# Changing a minibinder against an LPP20-like domain, step by step

A phenylalanine on one of the target's helices marked this site, with more aromatic and aliphatic side chains beside it and charged residues around the rim. The target was a bacterial lipoprotein LPP20-like domain-containing protein, possibly just one domain of it, and the binder was a 69-residue, three-helix minibinder. Every structure and outcome here was computed, and none comes from a binding measurement.

Target sequence: MISIINKDKKMKSLLLISTSLALIFSGCSSSKPQANLPKGYPDWYLNPPKSDKFIYGVGQAKKQNPSMAKKVAANRARGEISQAVSAKVSTMIKDFMQESGIGENAQALEFNEAVTKTVSSNVLNGSTISKIEQSKDGTIFVLIEMSTEEMKKEAVKAAQNNEALFNEFKARQGFSELEDAINNM

Starting binder: SNSDSDEKATEKIVAAMDELIEIFKKNGGKVTKKDLAEVYKKYNPKMNEKQRFVLLFLLMPTYAELKKQ

Modelled complex:
């Protein structure tokens, strides 16, 4: 066992060893789907696909009516995408403020809420069911996907429609200074 | 002369974000502030001030996210 793992140093063996070293190697046989999966869960529910073309969300529901279960599961999956997108958009706005030299303030927080709300709302309209399964106990599991290209388009549109943020930066002359800095790099 | 329509600007802004990502991939998982500036300069022609603001608003967080990786 490697006893030297140094978190504080840029340790190249961190990238070679830490990649799920113990977990993968202890369970990397072609083992049956066993203790690593909860009973009745699809593999993709706990380990959603990773893609640079789609954002995914999962949801489950158990209802007496299968159509209602599907609807509820899909709505829960869309809620998960919406929360993930909201967190990412909020981080993007904070990064923009930091890189542009604008500190946190009430207008930045208000802009964050407005853009995040718009993008999150559009996830509900731009997502589709990618996978659906039903377990033996009647639970419906749903995987929802949304195109990252469509998400980017919606983020651009949300920013284009936010006149208050643009007008605030003009009033502070922050955009002119930022643009000059970028053009001189 | 005439600036791009908002639809045209949207297409260009998405393309700019994608180009920055492609630079990151081609350079072995690295992106620099010079790369950001070059992409900004490439895509801003014919954009009005608001469209250029939106271009930077989307590019700078994209750069920051790629830099974290």
């Amino acid at each position: 066992m490697i006893s030297i793992i140094n978190k504080d140093k840029k340790m190249k063996s961190l990238l070679l060893i830490s990649t799920s070293l113990a977990l993968i190697f202890s369970g990397c046989s072609s083992s049956k789907p066993q203790a690593n999966l909860p009973k009745g869960y699809p593999d993709w529910y706990l380990n959603p696909p990773k893609s640079d073309k789609f954002i995914y969300g999962v949801g489950q529901a158990k209802k007496q009516n299968p159509s209602m279960a599907k609807k509820v599961a899909a709505n829960r999956a869309r809620g998960e995408i919406s929360q993930a997108v909201s967190a990412k958009v909020s981080t993007m706005i904070k990064d923009f403020m930091q890189e542009s030299g604008i500190g946190e303030n009430a207008q930045a927080l208000e802009f964050n809420e407005a853009v995040t709300k718009t993008v999150s709302s559009n996830v509900l309209n731009g997502s589709t069911i990618s996978k659906i399964e039903q377990s033996k106990d009647g639970t419906i599991f749903v995987l929802i996907e949304m195109s990252t290209e469509e998400m980017k388009k919606e983020a651009v549109k949300a920013a284009q429609n936010n006149e208050a943020l643009f007008n605030e930066f003009k009033a502070r002359q922050g955009f002119s200074e930022l643009e000059d800095a970028i053009n001189n790099m | 002369s005439n600036s791009d329509s908002d639809e045209k600007a949207t297409e260009k802004i998405v393309a700019a974000m994608d180009e920055l990502i492609e630079i990151f991939k081609k350079n072995g998982g690295k992106v620099t502030k010079k790369d950001l500036a070059e992409v900004y300069k490439k895509y801003n022609p014919k954009m009005n001030e608001k469209q250029r603001f939106v271009l930077l608003f989307l590019l700078m967080p994209t750069y920051a996210e790629l830099k974290k990786q």

That phenylalanine was the target's Phe96. The binder laid its third helix across it and the neighboring Phe111, Phe166 and Phe175. Its first helix ran along target residues Lys152 to Gln160, and its second met Glu179 to Met185. Each step was made on the best design so far and compared with it.

## Step 1: K33M

Lys33, on the binder's second helix, rested against the target's Met185. With methionine there, the design ranked about the same, and the change was not kept. Met33 also reached the target's Ala181 and Ile182, but the pose shifted and contacts with Phe175 and Glu179 were lost, perhaps cancelling the gain.

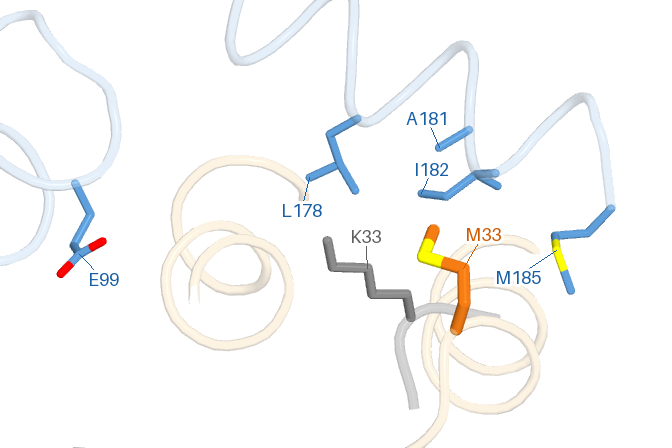
K33M near target Ala181, Ile182 and Met185, with the old side chain gray, the new one orange and target residues blue. Here and below, any dashes link polar atoms that lie close in one sampled model; a bond that most other predictions lack is treated as absent in the text.

## Step 2: R52Y

The binder's Arg52, on the third helix, formed a salt bridge with the target's Glu179. The tyrosine variant ranked far worse and could not be placed reliably on the target. Tyrosine has no positive charge, so losing the ion pair was a plausible cause.

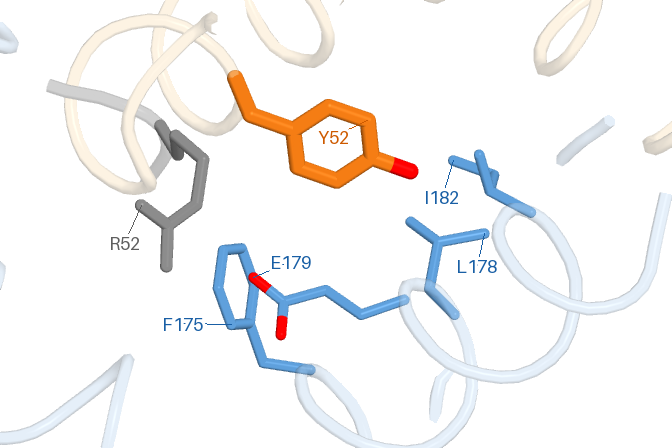
R52Y beside target Phe175, Leu178, Glu179 and Ile182.

## Step 3: M60L/K67L

On the third helix, Met60 touched the target's Phe96, Glu99, Ser100 and Leu178, while Lys67 paired with Glu99. The double change ranked better and was carried forward. Leu60 stayed against Phe96, Leu67 had no consistent target partner, and the binder's Arg52 picked up Phe175. Leucine favors helices and is less flexible than methionine, which may have helped, but neither change was tested alone.

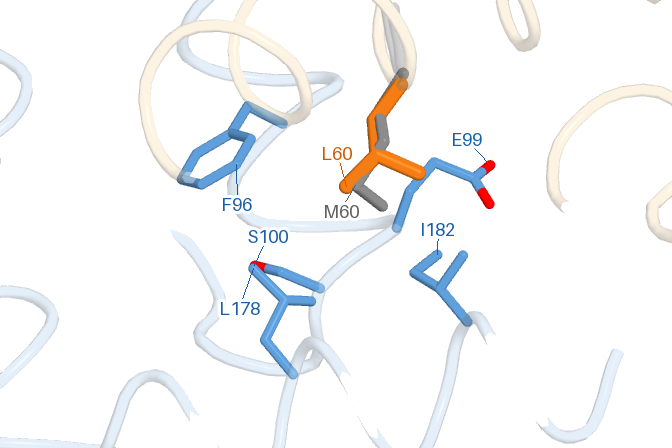
M60L with target Phe96, Glu99, Ser100 and Leu178.

## Step 4: K33M

In the updated binder, Lys33 still lay against the target's Met185. This time methionine ranked far worse. Met33 touched only Met185, the pose moved, and the binder's Arg52 and Phe57 lost Phe175 and Leu165, respectively. The local contact did not explain the size of the drop, but the same change clearly fared differently in a different background.

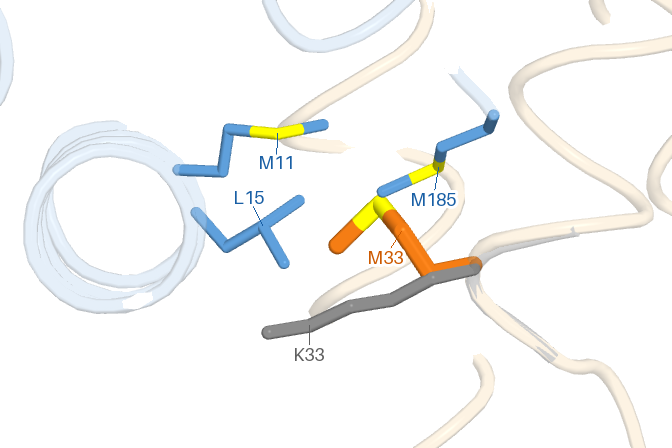
K33M near target Met11, Leu15 and Met185, with the old binder laid onto the new pose.

## Step 5: R52Y

The binder's Arg52 now leaned on the target's Phe175 as well as pairing with Glu179. Tyrosine again ranked far worse, leaving the binding pose uncertain. Even beside a phenylalanine, an aromatic ring apparently could not replace a long, positively charged side chain.

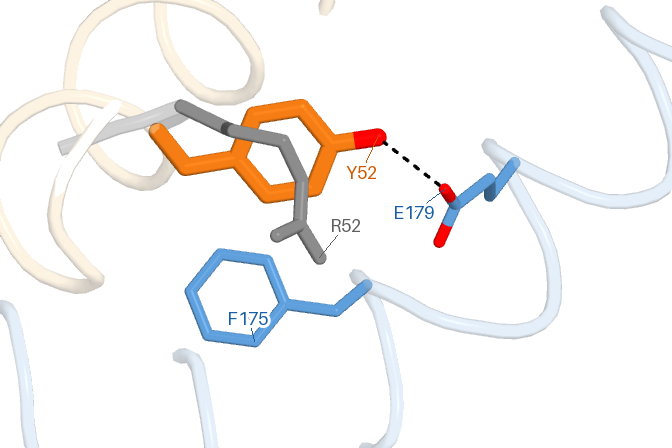
R52Y next to target Phe175 and Glu179.

## Step 6: A37E

Ala37, on the binder's second helix, sat against the target's Ile182. Glutamate ranked far worse, and no dependable pose emerged. A larger, charged side chain probably fitted poorly against this nonpolar neighbor, where it would have had to shed water.

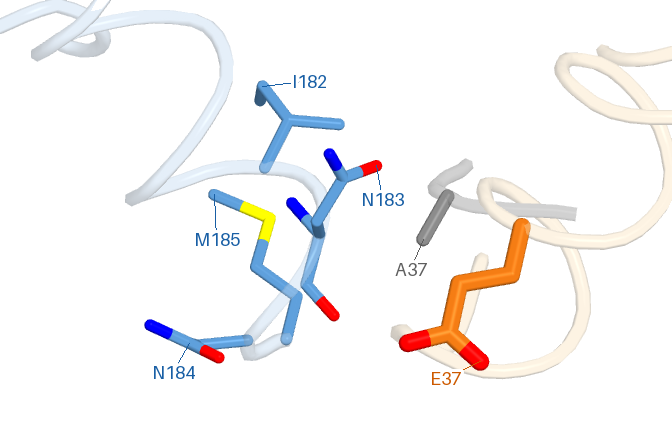
A37E near target Ile182, Asn183 and Met185, with the variant laid onto the earlier design's pose.

## Step 7: E65I

Glu65, late in the binder's third helix, lay near the like-charged Asp95 of the target. Replacing it with isoleucine gave a design that ranked worse. Ile65 met the target's Val85 in a shifted pose, where the binder's Phe53 traded Phe96 for Phe111. That rearrangement may have outweighed any relief from charge repulsion.

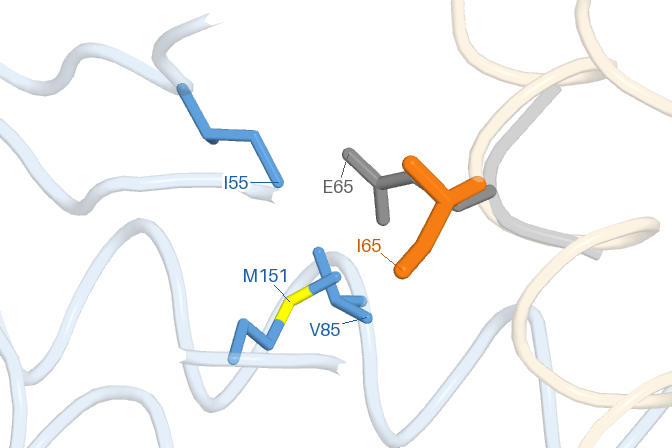
E65I with target Ile55, Val85 and Met151, the old binder laid onto the new pose.

## Step 8: E49Y

Glu49, early in the third helix, touched the target's Phe166 and Phe175 and formed a salt bridge with Lys170. The design ranked worse with tyrosine. Tyr49 kept both aromatic neighbors and hydrogen-bonded to Ser176, but the salt bridge was gone, and a shift pulled the binder's Phe53 and Phe57 off Leu165. The new hydrogen bond seemed too little compensation.

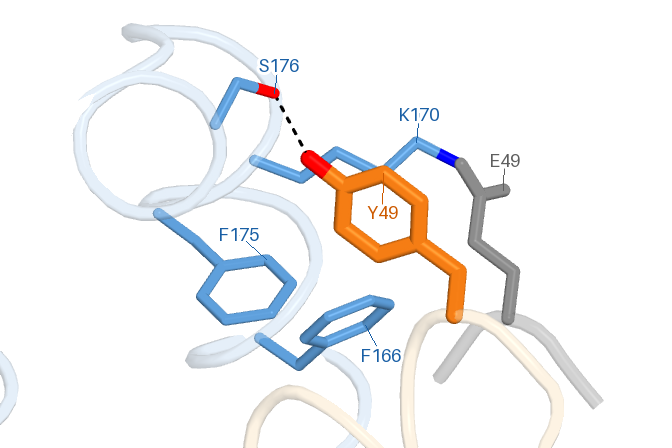
E49Y among target Phe166, Lys170, Phe175 and Ser176.

## Step 9: V14Y/F53R

Val14, on the first helix, lay against the target's Lys152 and Lys153. Phe53, on the third, nestled among Phe96, Leu165, Phe166, Phe169 and Phe175. Together the changes ranked far worse, with no trustworthy model of the complex. Putting a charge into that aromatic pocket was the likelier problem, though the bulky Tyr14 could have contributed.

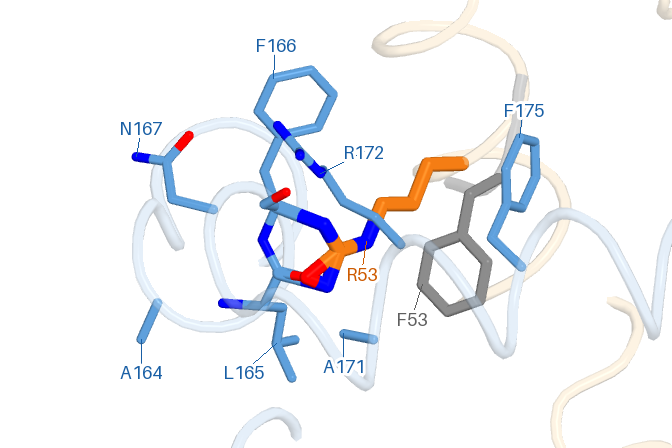
F53R near target Leu165, Phe166 and Phe175.

## Step 10: K33M/R52M

The binder's Lys33 contacted the target's Met185, and Arg52 contacted Phe175 and Glu179. The double methionine variant ranked far worse, and its placement was uncertain. Met52 could not form the salt bridge, but K33M alone had already been very costly in this background, so the result said little about position 52.

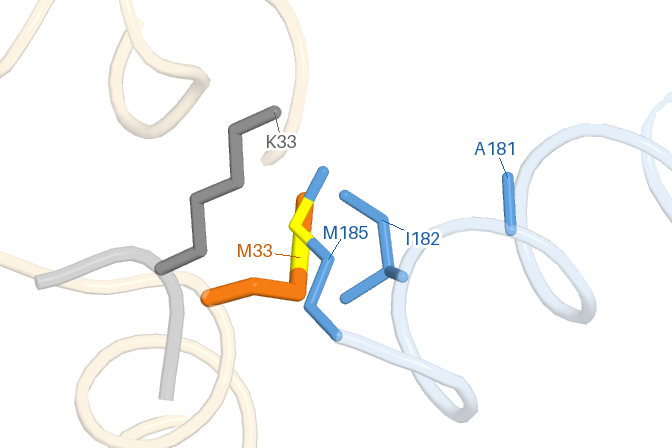
K33M near target Ala181, Ile182 and Met185, with the variant laid onto the earlier design's pose.

## Step 11: K68R

Lys68, near the binder's C-terminus, only grazed the target's Asp95 at this stage. Arginine ranked better and joined the best design so far. Arg68 formed a salt bridge with Asp95, probably because its longer reach and broad guanidinium group met the carboxylate more easily.

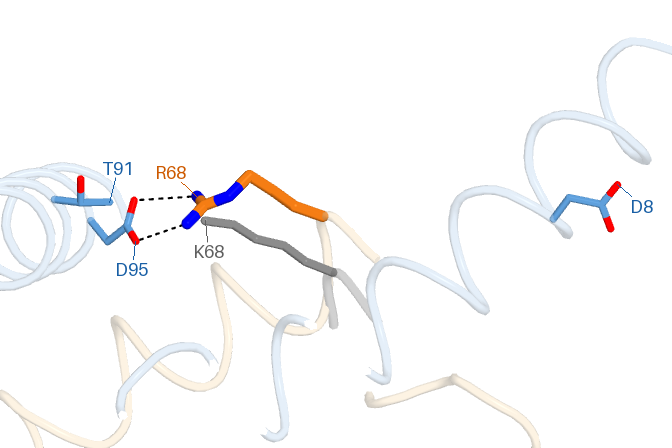
K68R with target Thr91 and Asp95.

## Step 12: S1D/P61G

The binder's N-terminal Ser1 had no regular target contact, whereas Pro61, in the third helix, fitted against the target's Met92, Asp95 and Phe96. This pair ranked worse. Asp1 made no lasting contact either, and Gly61 merely brushed Met92. The binder's Leu56 also lost Ile182, suggesting that removing the proline ring loosened nearby packing.

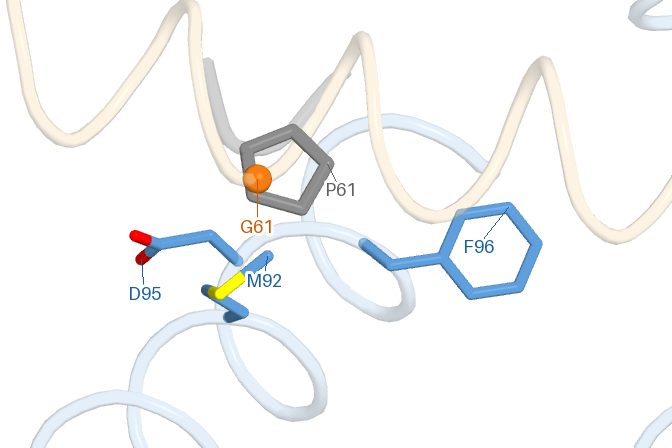
P61G beside target Met92, Asp95 and Phe96.

## Step 13: K30T/P61G

Here the same proline change was combined with one at Lys30, a binder loop residue without a stable target contact. Once more the design ranked worse. Thr30 found no steady partner, and Gly61 again hardly reached the target's Met92. Glycine was never tested alone, but it was the common factor in both steps, probably leaving a gap and a floppier helix.

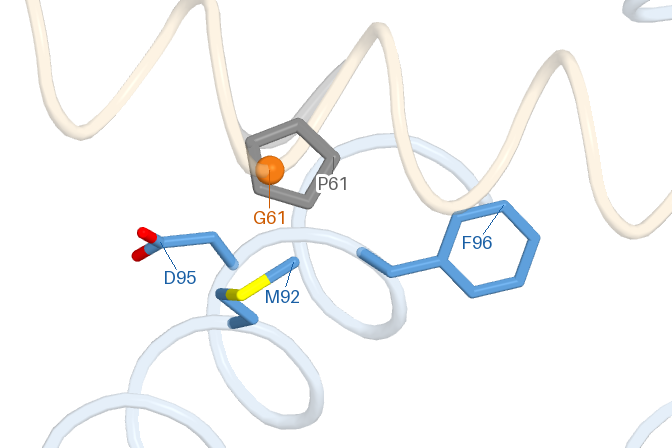
P61G in the K30T/P61G variant, with target Met92, Asp95 and Phe96.

## Step 14: L58F

Leu58, midway along the binder's third helix, touched only the target's Val156. Phenylalanine ranked better and was retained. Its ring kept Val156 and added Met92, Ala155 and Ala159, although the binder's Phe57 lost Ala159. The larger side chain appeared to fill nonpolar space that leucine had left open.

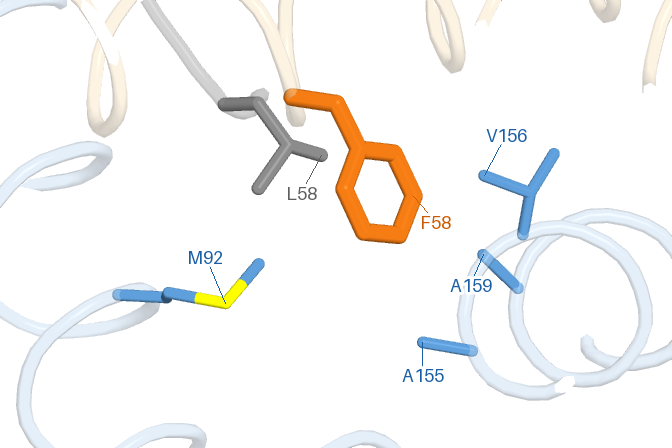
L58F among target Met92, Ala155, Val156 and Ala159.

## Step 15: D18N/F57M

Asp18, on the first helix, paired with the target's Lys152 but also sat near the negative Glu149. Phe57, on the third, touched Phe96, Phe111 and Leu165. The combination ranked better and became the best design so far. Asn18 hydrogen-bonded to both Glu149 and Lys152, while Met57 kept Phe96 and Phe111. A neutral amide may have removed repulsion, and flexible methionine may have fitted better beside Phe58, but their contributions could not be separated.

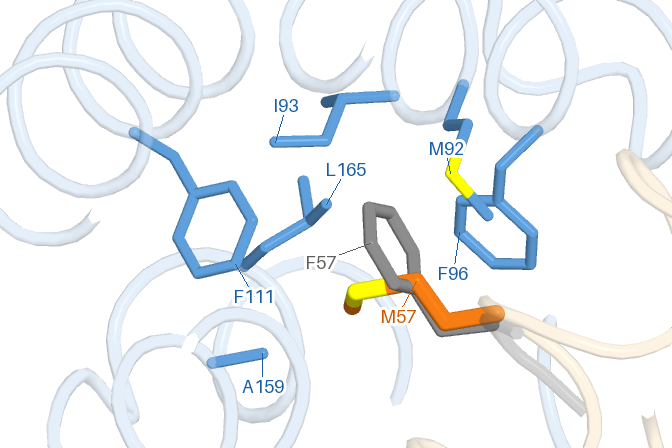
F57M with target Phe96, Phe111 and Leu165.

## Step 16: M57I/F58I

The binder's Met57 lay against the target's Phe96 and Phe111, and Phe58 spanned Met92, Ala155, Val156 and Ala159. Isoleucine at both positions ranked far worse. Ile57 kept only Phe96, Ile58 kept only Val156, and the binder's Leu60 came away from Phe96. Short, β-branched side chains probably lacked the reach to fill this space, however hydrophobic they were.

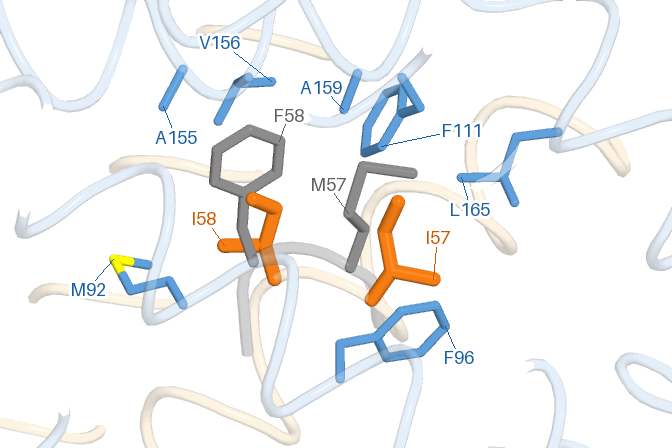
M57I/F58I with target Met92, Phe96, Phe111 and Val156.

## Step 17: D6N/A64K

Asp6, on the first helix, touched the target's Gln160 and made a backbone hydrogen bond with it, while Ala64, on the third, touched Glu99. The ranking was essentially unchanged, so the pair was not adopted. Asn6 preserved the old contacts, and Lys64 added salt bridges to Asp95 and Glu99 and a hydrogen bond to Gln98. Such pairings on the rim may have gained little in competition with water.

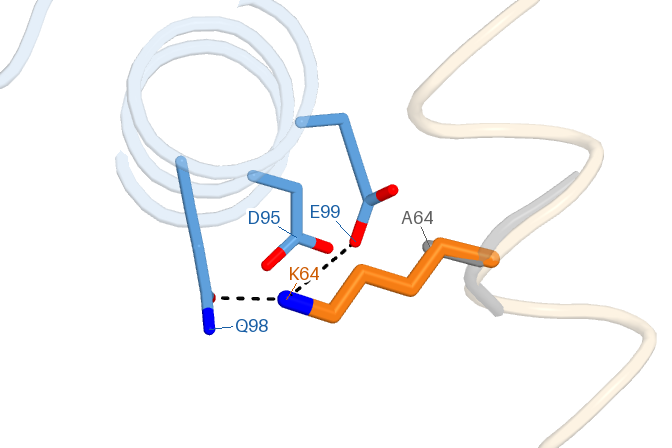
A64K near target Asp95, Gln98 and Glu99.

## Step 18: I13F/F53V

Ile13, on the binder's first helix, touched the target's Val156, and Phe53 still occupied the pocket lined by Phe96, Leu165, Phe166, Phe169 and Phe175. The variant ranked far worse and yielded no credible pose. Valine probably left the pocket underfilled, although crowding by Phe13 could not be excluded.

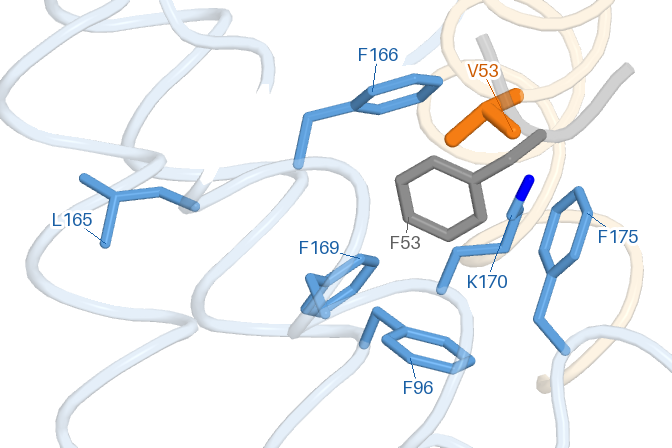
F53V with target Phe96, Leu165, Phe166, Phe169 and Phe175.

## The resulting design

The best design overall came from step 15 and carried D18N/F57M/L58F/M60L/K67L/K68R. It ranked far better than the start, and its interface was predicted with confidence.

Final binder: SNSDSDEKATEKIVAAMNELIEIFKKNGGKVTKKDLAEVYKKYNPKMNEKQRFVLLMFLLPTYAELLRQ

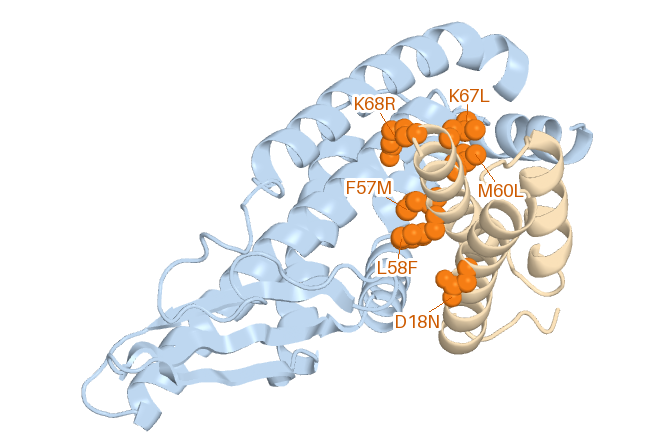
The whole final complex, with the target pale blue, the binder pale orange and side chains that differ from the start as orange spheres.

## What this target wants from a binder

The predictions favored a third helix that filled the nonpolar surface around the target's Phe96. On the binder, that meant an aromatic ring at 53 for the phenylalanine-rich pocket and another at 58 to span Met92 through to Val156 and Ala159. Met57, Leu60 and Pro61 completed the patch, though the evidence for those three and for Phe53 came only from paired changes. On the second helix, small Ala37 was preferred to glutamate beside the target's Ile182.

Around the rim, the models favored matched charges: binder Arg52 with target Glu179, Glu49 with Lys170, and Arg68 with Asp95. More tentatively, neutral Asn18 suited the gap between the target's oppositely charged Glu149 and Lys152.

The predictions argued against putting charge on the nonpolar surface, shrinking core side chains to valine, isoleucine or glycine, and trading the salt bridges at 49 and 52 for tyrosine. Hydrophobic replacements at 33 and 65 shifted the pose without benefit, and extra contacts on the rim did not guarantee stronger predicted binding.